Nanobody variants against Stage 0 sporulation protein A

The target was Stage 0 sporulation protein A from Eubacteriales.

Target sequence: MKNMIFDTSAEMTDIYDLLLRLGVTANYIGFFHTAFAVHLAIQEPERLLLVTKCLYPEVAGQYQTNWSCVERNIRMIAEIAWNRSRPFLEELARRPLMDRPKASEFLAILAAYLLPRQYGDT

Starting nanobody, numbered sequentially along the chain: EVQLVESGGGLVQPGGSLRLSCAASGFTFRNHYMSWVRQAPGKGLEWIGRIGYVGTTTYNPSLKSLVTISRDNSKNTLYLQMNSLRAEDTATYYCARSWPFTGEMDYWGQGTTVTVSS

All structures and binding outcomes described here were computed, not measured.

The first design carried F101I in the binder's CDR3 loop. F101 had rested against target E11, D14, I15, I42 and L114, with a backbone hydrogen bond to D14. The substitution made predicted binding stronger and was kept. Isoleucine gave up I15 and I42 but held the other contacts, and binder Y33 gained a hydrogen bond to target D17. A smaller hydrophobic side chain may have let the loops settle more comfortably.

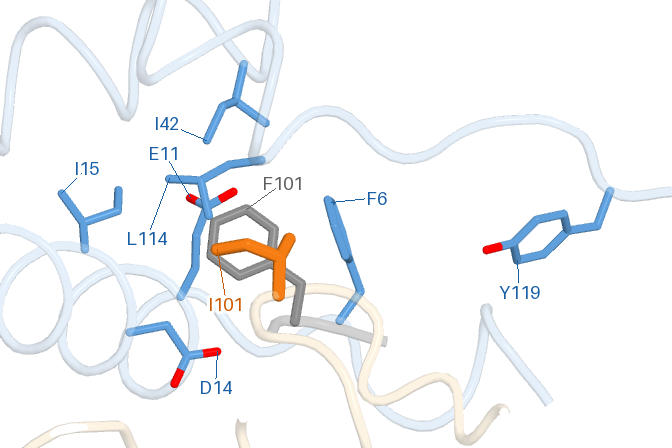
F101I beside target E11, D14, I15, I42 and L114, with the old side chain gray, the new one orange and target residues blue. These views use one predicted model apiece and draw its polar contacts as dashes; only those that persist from model to model count as bonds in the text.

Next came T58L+E104A. In CDR2, T58 had only grazed target T13, while E104 in CDR3 had no lasting contact. The variant's predicted affinity was higher than that of the running best, and both substitutions were carried forward. L58 merely brushed target A10, A104 found no steady partner, and binder Y33 lost its bond to target D17, so the contacts did not explain the gain. Removing a negative charge near an acidic surface may have helped, but neither substitution was tested alone.

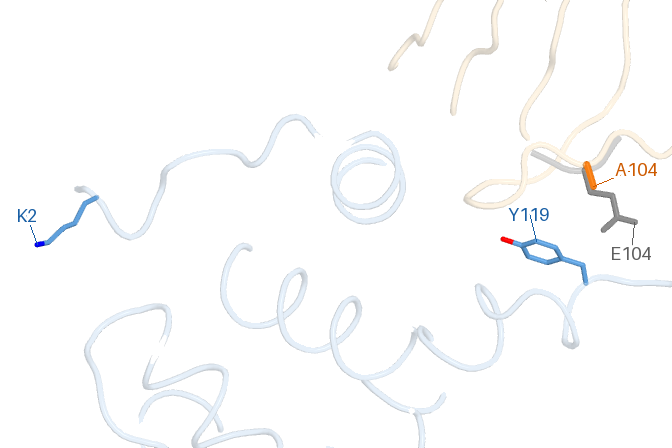
E104A with target K2 and Y119.

Y33F+P100E changed two binder residues lying against target D14. Y33 in CDR1 had hydrogen-bonded to it and touched target D17, while P100 in CDR3 also met target L114. Predicted binding suffered greatly, and the pair was dropped. The variant could not be placed reliably on the target. Phenylalanine lacks the hydroxyl that bonded to D14, and glutamate would bring a like charge near that aspartate, so either could have been responsible.

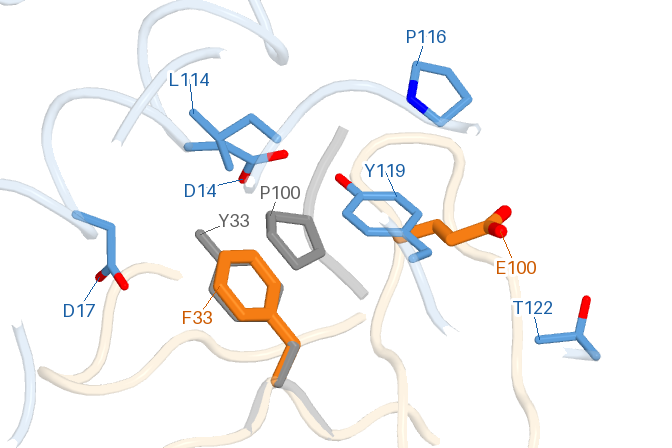
Y33F+P100E laid onto the earlier design's pose, with target D14, D17 and L114.

W99R was examined next, replacing a CDR3 tryptophan that had leaned on target Y113. Modelled binding was enhanced, and this design became the running best. Arginine hydrogen-bonded to the backbone of Y113 and lay against target R117. The new bond probably outweighed any repulsion between the two positive charges.

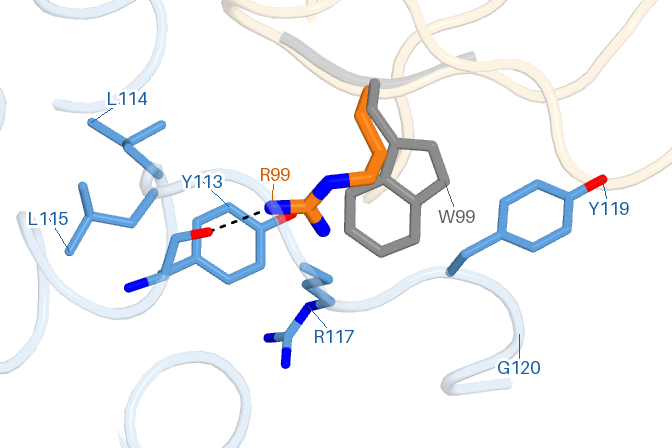
W99R with target Y113, L114 and R117.

G55M added a side chain in CDR2, where glycine had scarcely reached target D17. It made predicted binding little different and was not kept. M55 lay against target D17 and L20 and formed a backbone hydrogen bond to D17, but binder Y33 and R99 lost their packing with target D17 and R117, respectively. The gains and losses may have cancelled.

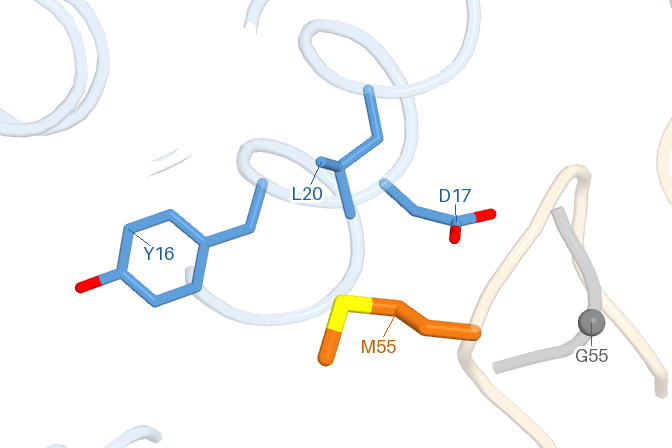
G55M with target Y16, D17 and L20.

V54E+P100Y altered CDR2 and CDR3 together. V54 had touched target D17, L20 and R21, with a backbone hydrogen bond to D17, and P100 had sat against target D14 and L114. Computed affinity was far lower than that of the running best, which stayed in place. No trustworthy pose emerged. Glutamate beside D17 could have been repelled, or tyrosine could have overfilled the proline's space, but the two effects could not be separated.

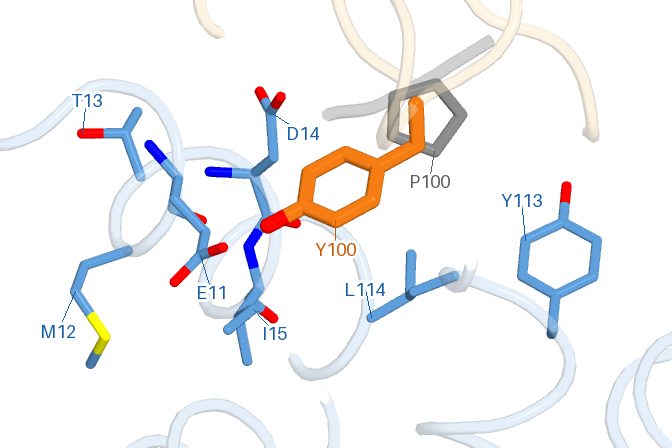
P100Y laid onto the earlier design's pose, with target D14, Y113 and L114.

Y53E replaced a CDR2 tyrosine nestled among target D17, L18, R21 and F88, which had also hydrogen-bonded to target Y113 and, through its backbone, to D17. Predicted binding suffered severely, so tyrosine stayed. The variant had no dependable placement. Glutamate presumably could not supply the ring's broad contact, and it would have set a negative charge beside D17.

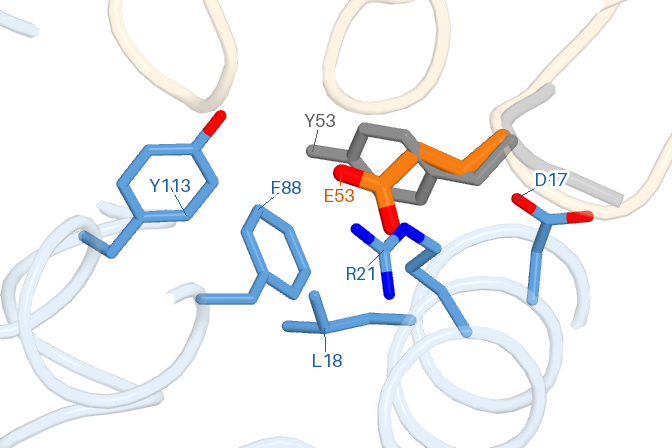
Y53E laid onto the earlier design's pose, with target D17, L18, R21, F88 and Y113.

The next design examined G52S, at a CDR2 glycine in faint contact with target D17. Binding was predicted to be enhanced, and the serine was carried forward. S52 pressed against D17 and hydrogen-bonded to it, while binder W47 gained contact with target M1. Binder Y53 and V54 lost their backbone bonds to D17, and Y33 its packing there. A small hydroxyl group engaging the aspartate directly seems to have been worth that exchange.

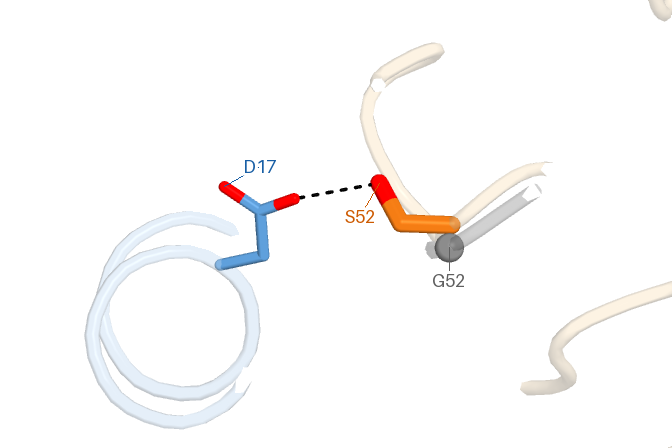
G52S with target D17.

V54L lengthened a binder side chain that now rested on target D17 and L20. It made predicted binding much weaker and was discarded. Leucine kept L20 but lost D17, and binder W47 parted from target M1. These modest changes did not fully explain so large a drop, though the position may have suited only a short, branched side chain.

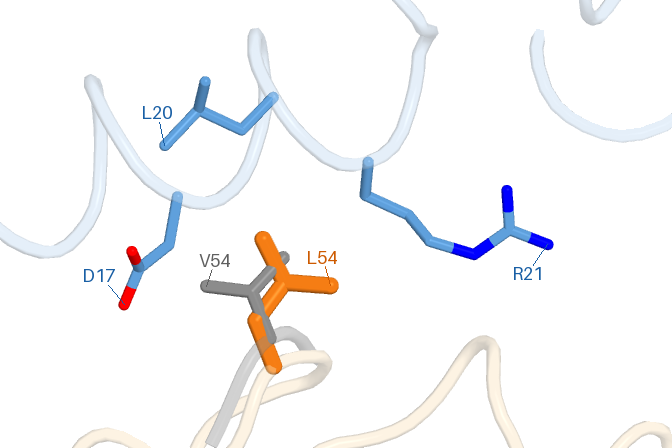
V54L with target D17, L20 and R21.

D106G removed a CDR3 aspartate that had no stable partner on the target. Expected affinity was about the same as that of the running best, and aspartate was retained. Glycine just grazed target T122, and binder W47 lost target M1. Position 106 apparently contributed little, and the M1 contact seemed dispensable.

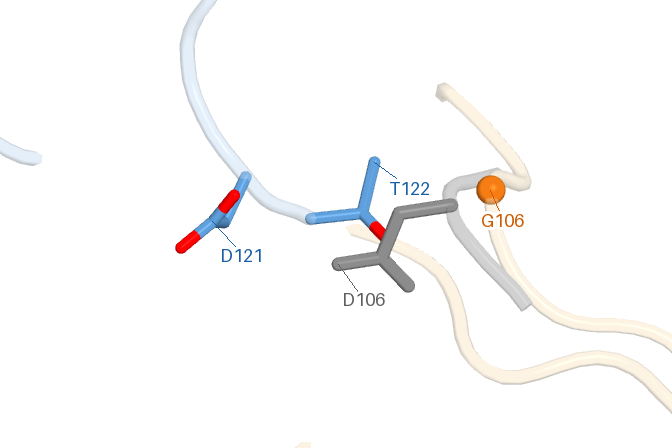
D106G with target D121 and T122.

R97L+T102Y changed two CDR3 residues. R97 had lightly touched target T122, and T102 had sat against target P116. Modelled binding suffered heavily, and neither substitution was kept. L97 had no steady contact, while Y102 held P116 and added target F6, so the contacts offered little explanation. The arginine may have supported the loop's shape, or the tyrosine's bulk may have disturbed it.

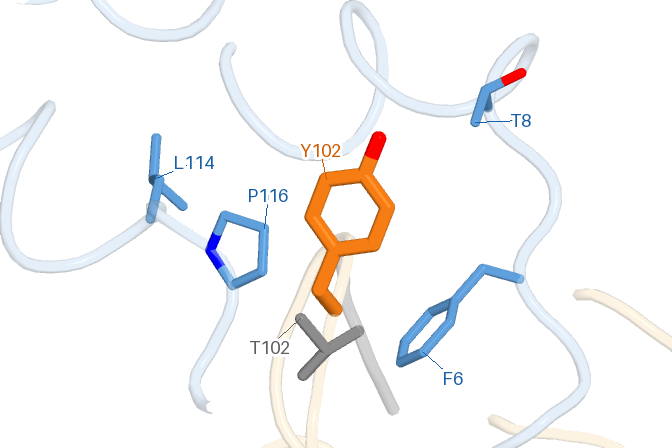
T102Y with target F6, T8, L114 and P116.

R30E was then examined, reversing the charge of a CDR1 arginine that had lain against the similarly positive target R21. Predicted binding was essentially unaffected, and the running best stood. E30 made a backbone hydrogen bond to R21 but no salt bridge. The original repulsion was perhaps mild, leaving little to gain from removing it.

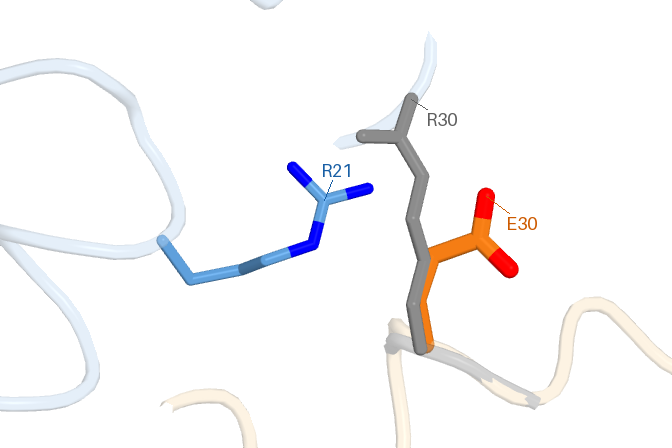
R30E with target R21.

P100F replaced the binder proline, by now tucked against target D14, Y113 and L114. It made computed binding far weaker and was set aside. The variant could not be positioned with confidence. Proline is compact and restricts the backbone, so phenylalanine may have both crowded the site and loosened CDR3.

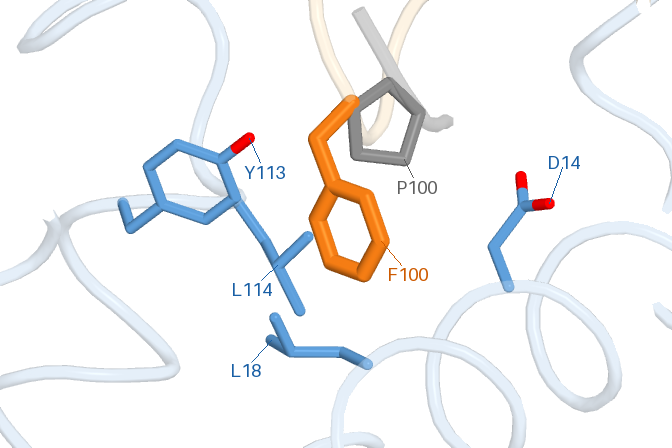
P100F laid onto the earlier design's pose, with target D14, L18, Y113 and L114.

N31V changed a CDR1 asparagine that had hydrogen-bonded to target R21 and E91 and touched target F88. Predicted affinity fell far below that of the running best, so asparagine stayed. There was no reliable pose to inspect. Valine is similar in size, but its side chain cannot donate or accept hydrogen bonds, which suggested that those bonds mattered.

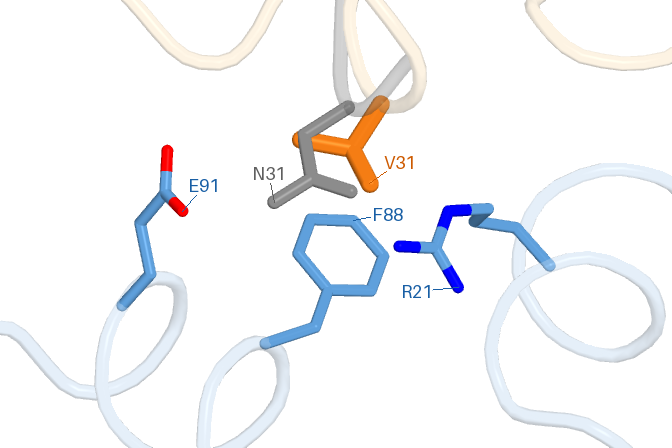
N31V laid onto the earlier design's pose, with target R21, F88 and E91.

N31W put a large aromatic group in place of the same asparagine, beside target R21, F88 and E91. Predicted binding suffered badly, and the substitution was rejected. The pose was again uncertain. Tryptophan probably could not fit or reproduce the amide's paired role as donor and acceptor.

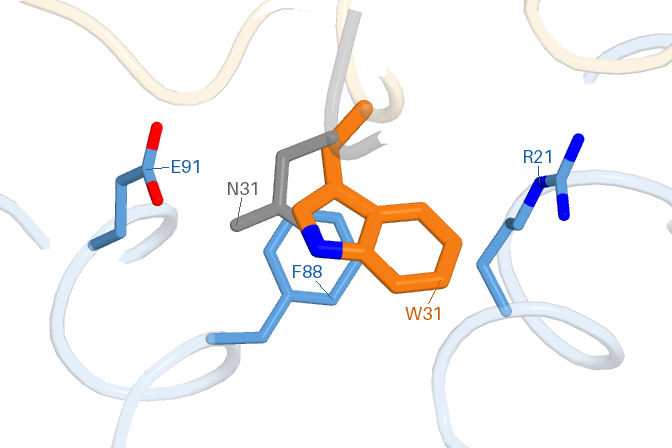
N31W with target R21, F88 and E91.

Another design examined P100K, at the binder proline contacting target D14, Y113 and L114. Modelled binding was greatly diminished, and proline remained. No convincing pose was found. Lysine could in principle have paired with D14, so the result suggested that proline's shape and rigidity counted for more than charge.

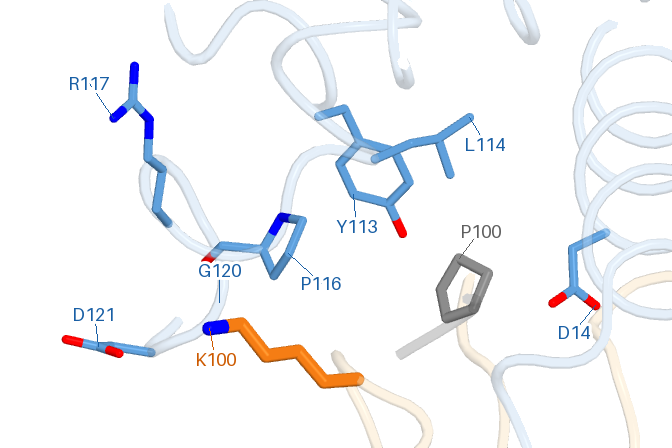
P100K laid onto the earlier design's pose, with target D14, Y113, L114 and R117.

A104V enlarged a CDR3 residue with no persistent target contact. It made predicted binding about the same and was not adopted. Valine likewise found no steady partner, and binder W47 lost target M1. This side chain probably lay too far from the target for a little extra bulk to matter.

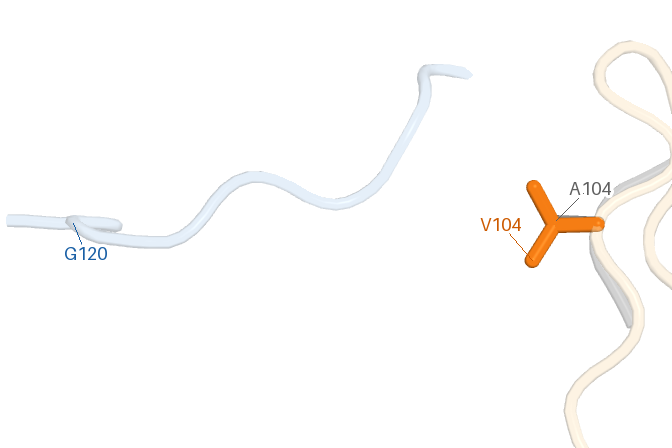
A104V with target G120.

The best design overall was the one that added G52S, and so carried G52S+T58L+W99R+F101I+E104A. It was predicted to bind far better than the starting nanobody.

Its sequence: EVQLVESGGGLVQPGGSLRLSCAASGFTFRNHYMSWVRQAPGKGLEWIGRISYVGTTLYNPSLKSLVTISRDNSKNTLYLQMNSLRAEDTATYYCARSRPITGAMDYWGQGTTVTVSS

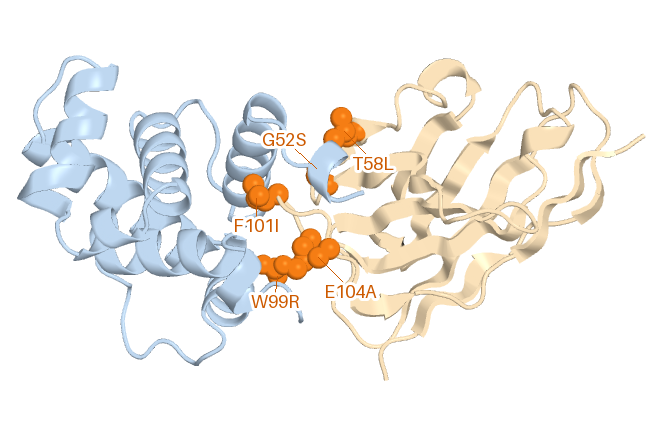
The whole final complex, with the target pale blue, the binder pale orange and the side chains that differ from the start as orange spheres.

The predictions favored a binder that surrounded the target's helical aspartates with polar partners: binder Y33, R50 and the backbone of I101 for target D14, and the small hydroxyl side chains of binder S52 and T56 for target D17. Nearby, they favored asparagine at binder position 31 to bridge target R21 and E91, tyrosine at 53 to lie among target L18, R21 and F88, and compact valine at 54 against target L20. In CDR3, around target Y113 and L114, they preferred arginine to tryptophan at 99, proline at 100, and isoleucine to phenylalanine at 101. Binder L58 and A104 were favored as a pair, while the single substitutions tried at 30, 55, 104 and 106 made little difference.

The predictions argued against hydrophobic replacements for binder N31, glutamate at 53, a longer side chain at 54 and every replacement tried for P100. Y33F, V54E, R97L and T102Y appeared only in disfavored pairs, so their individual effects remained unknown.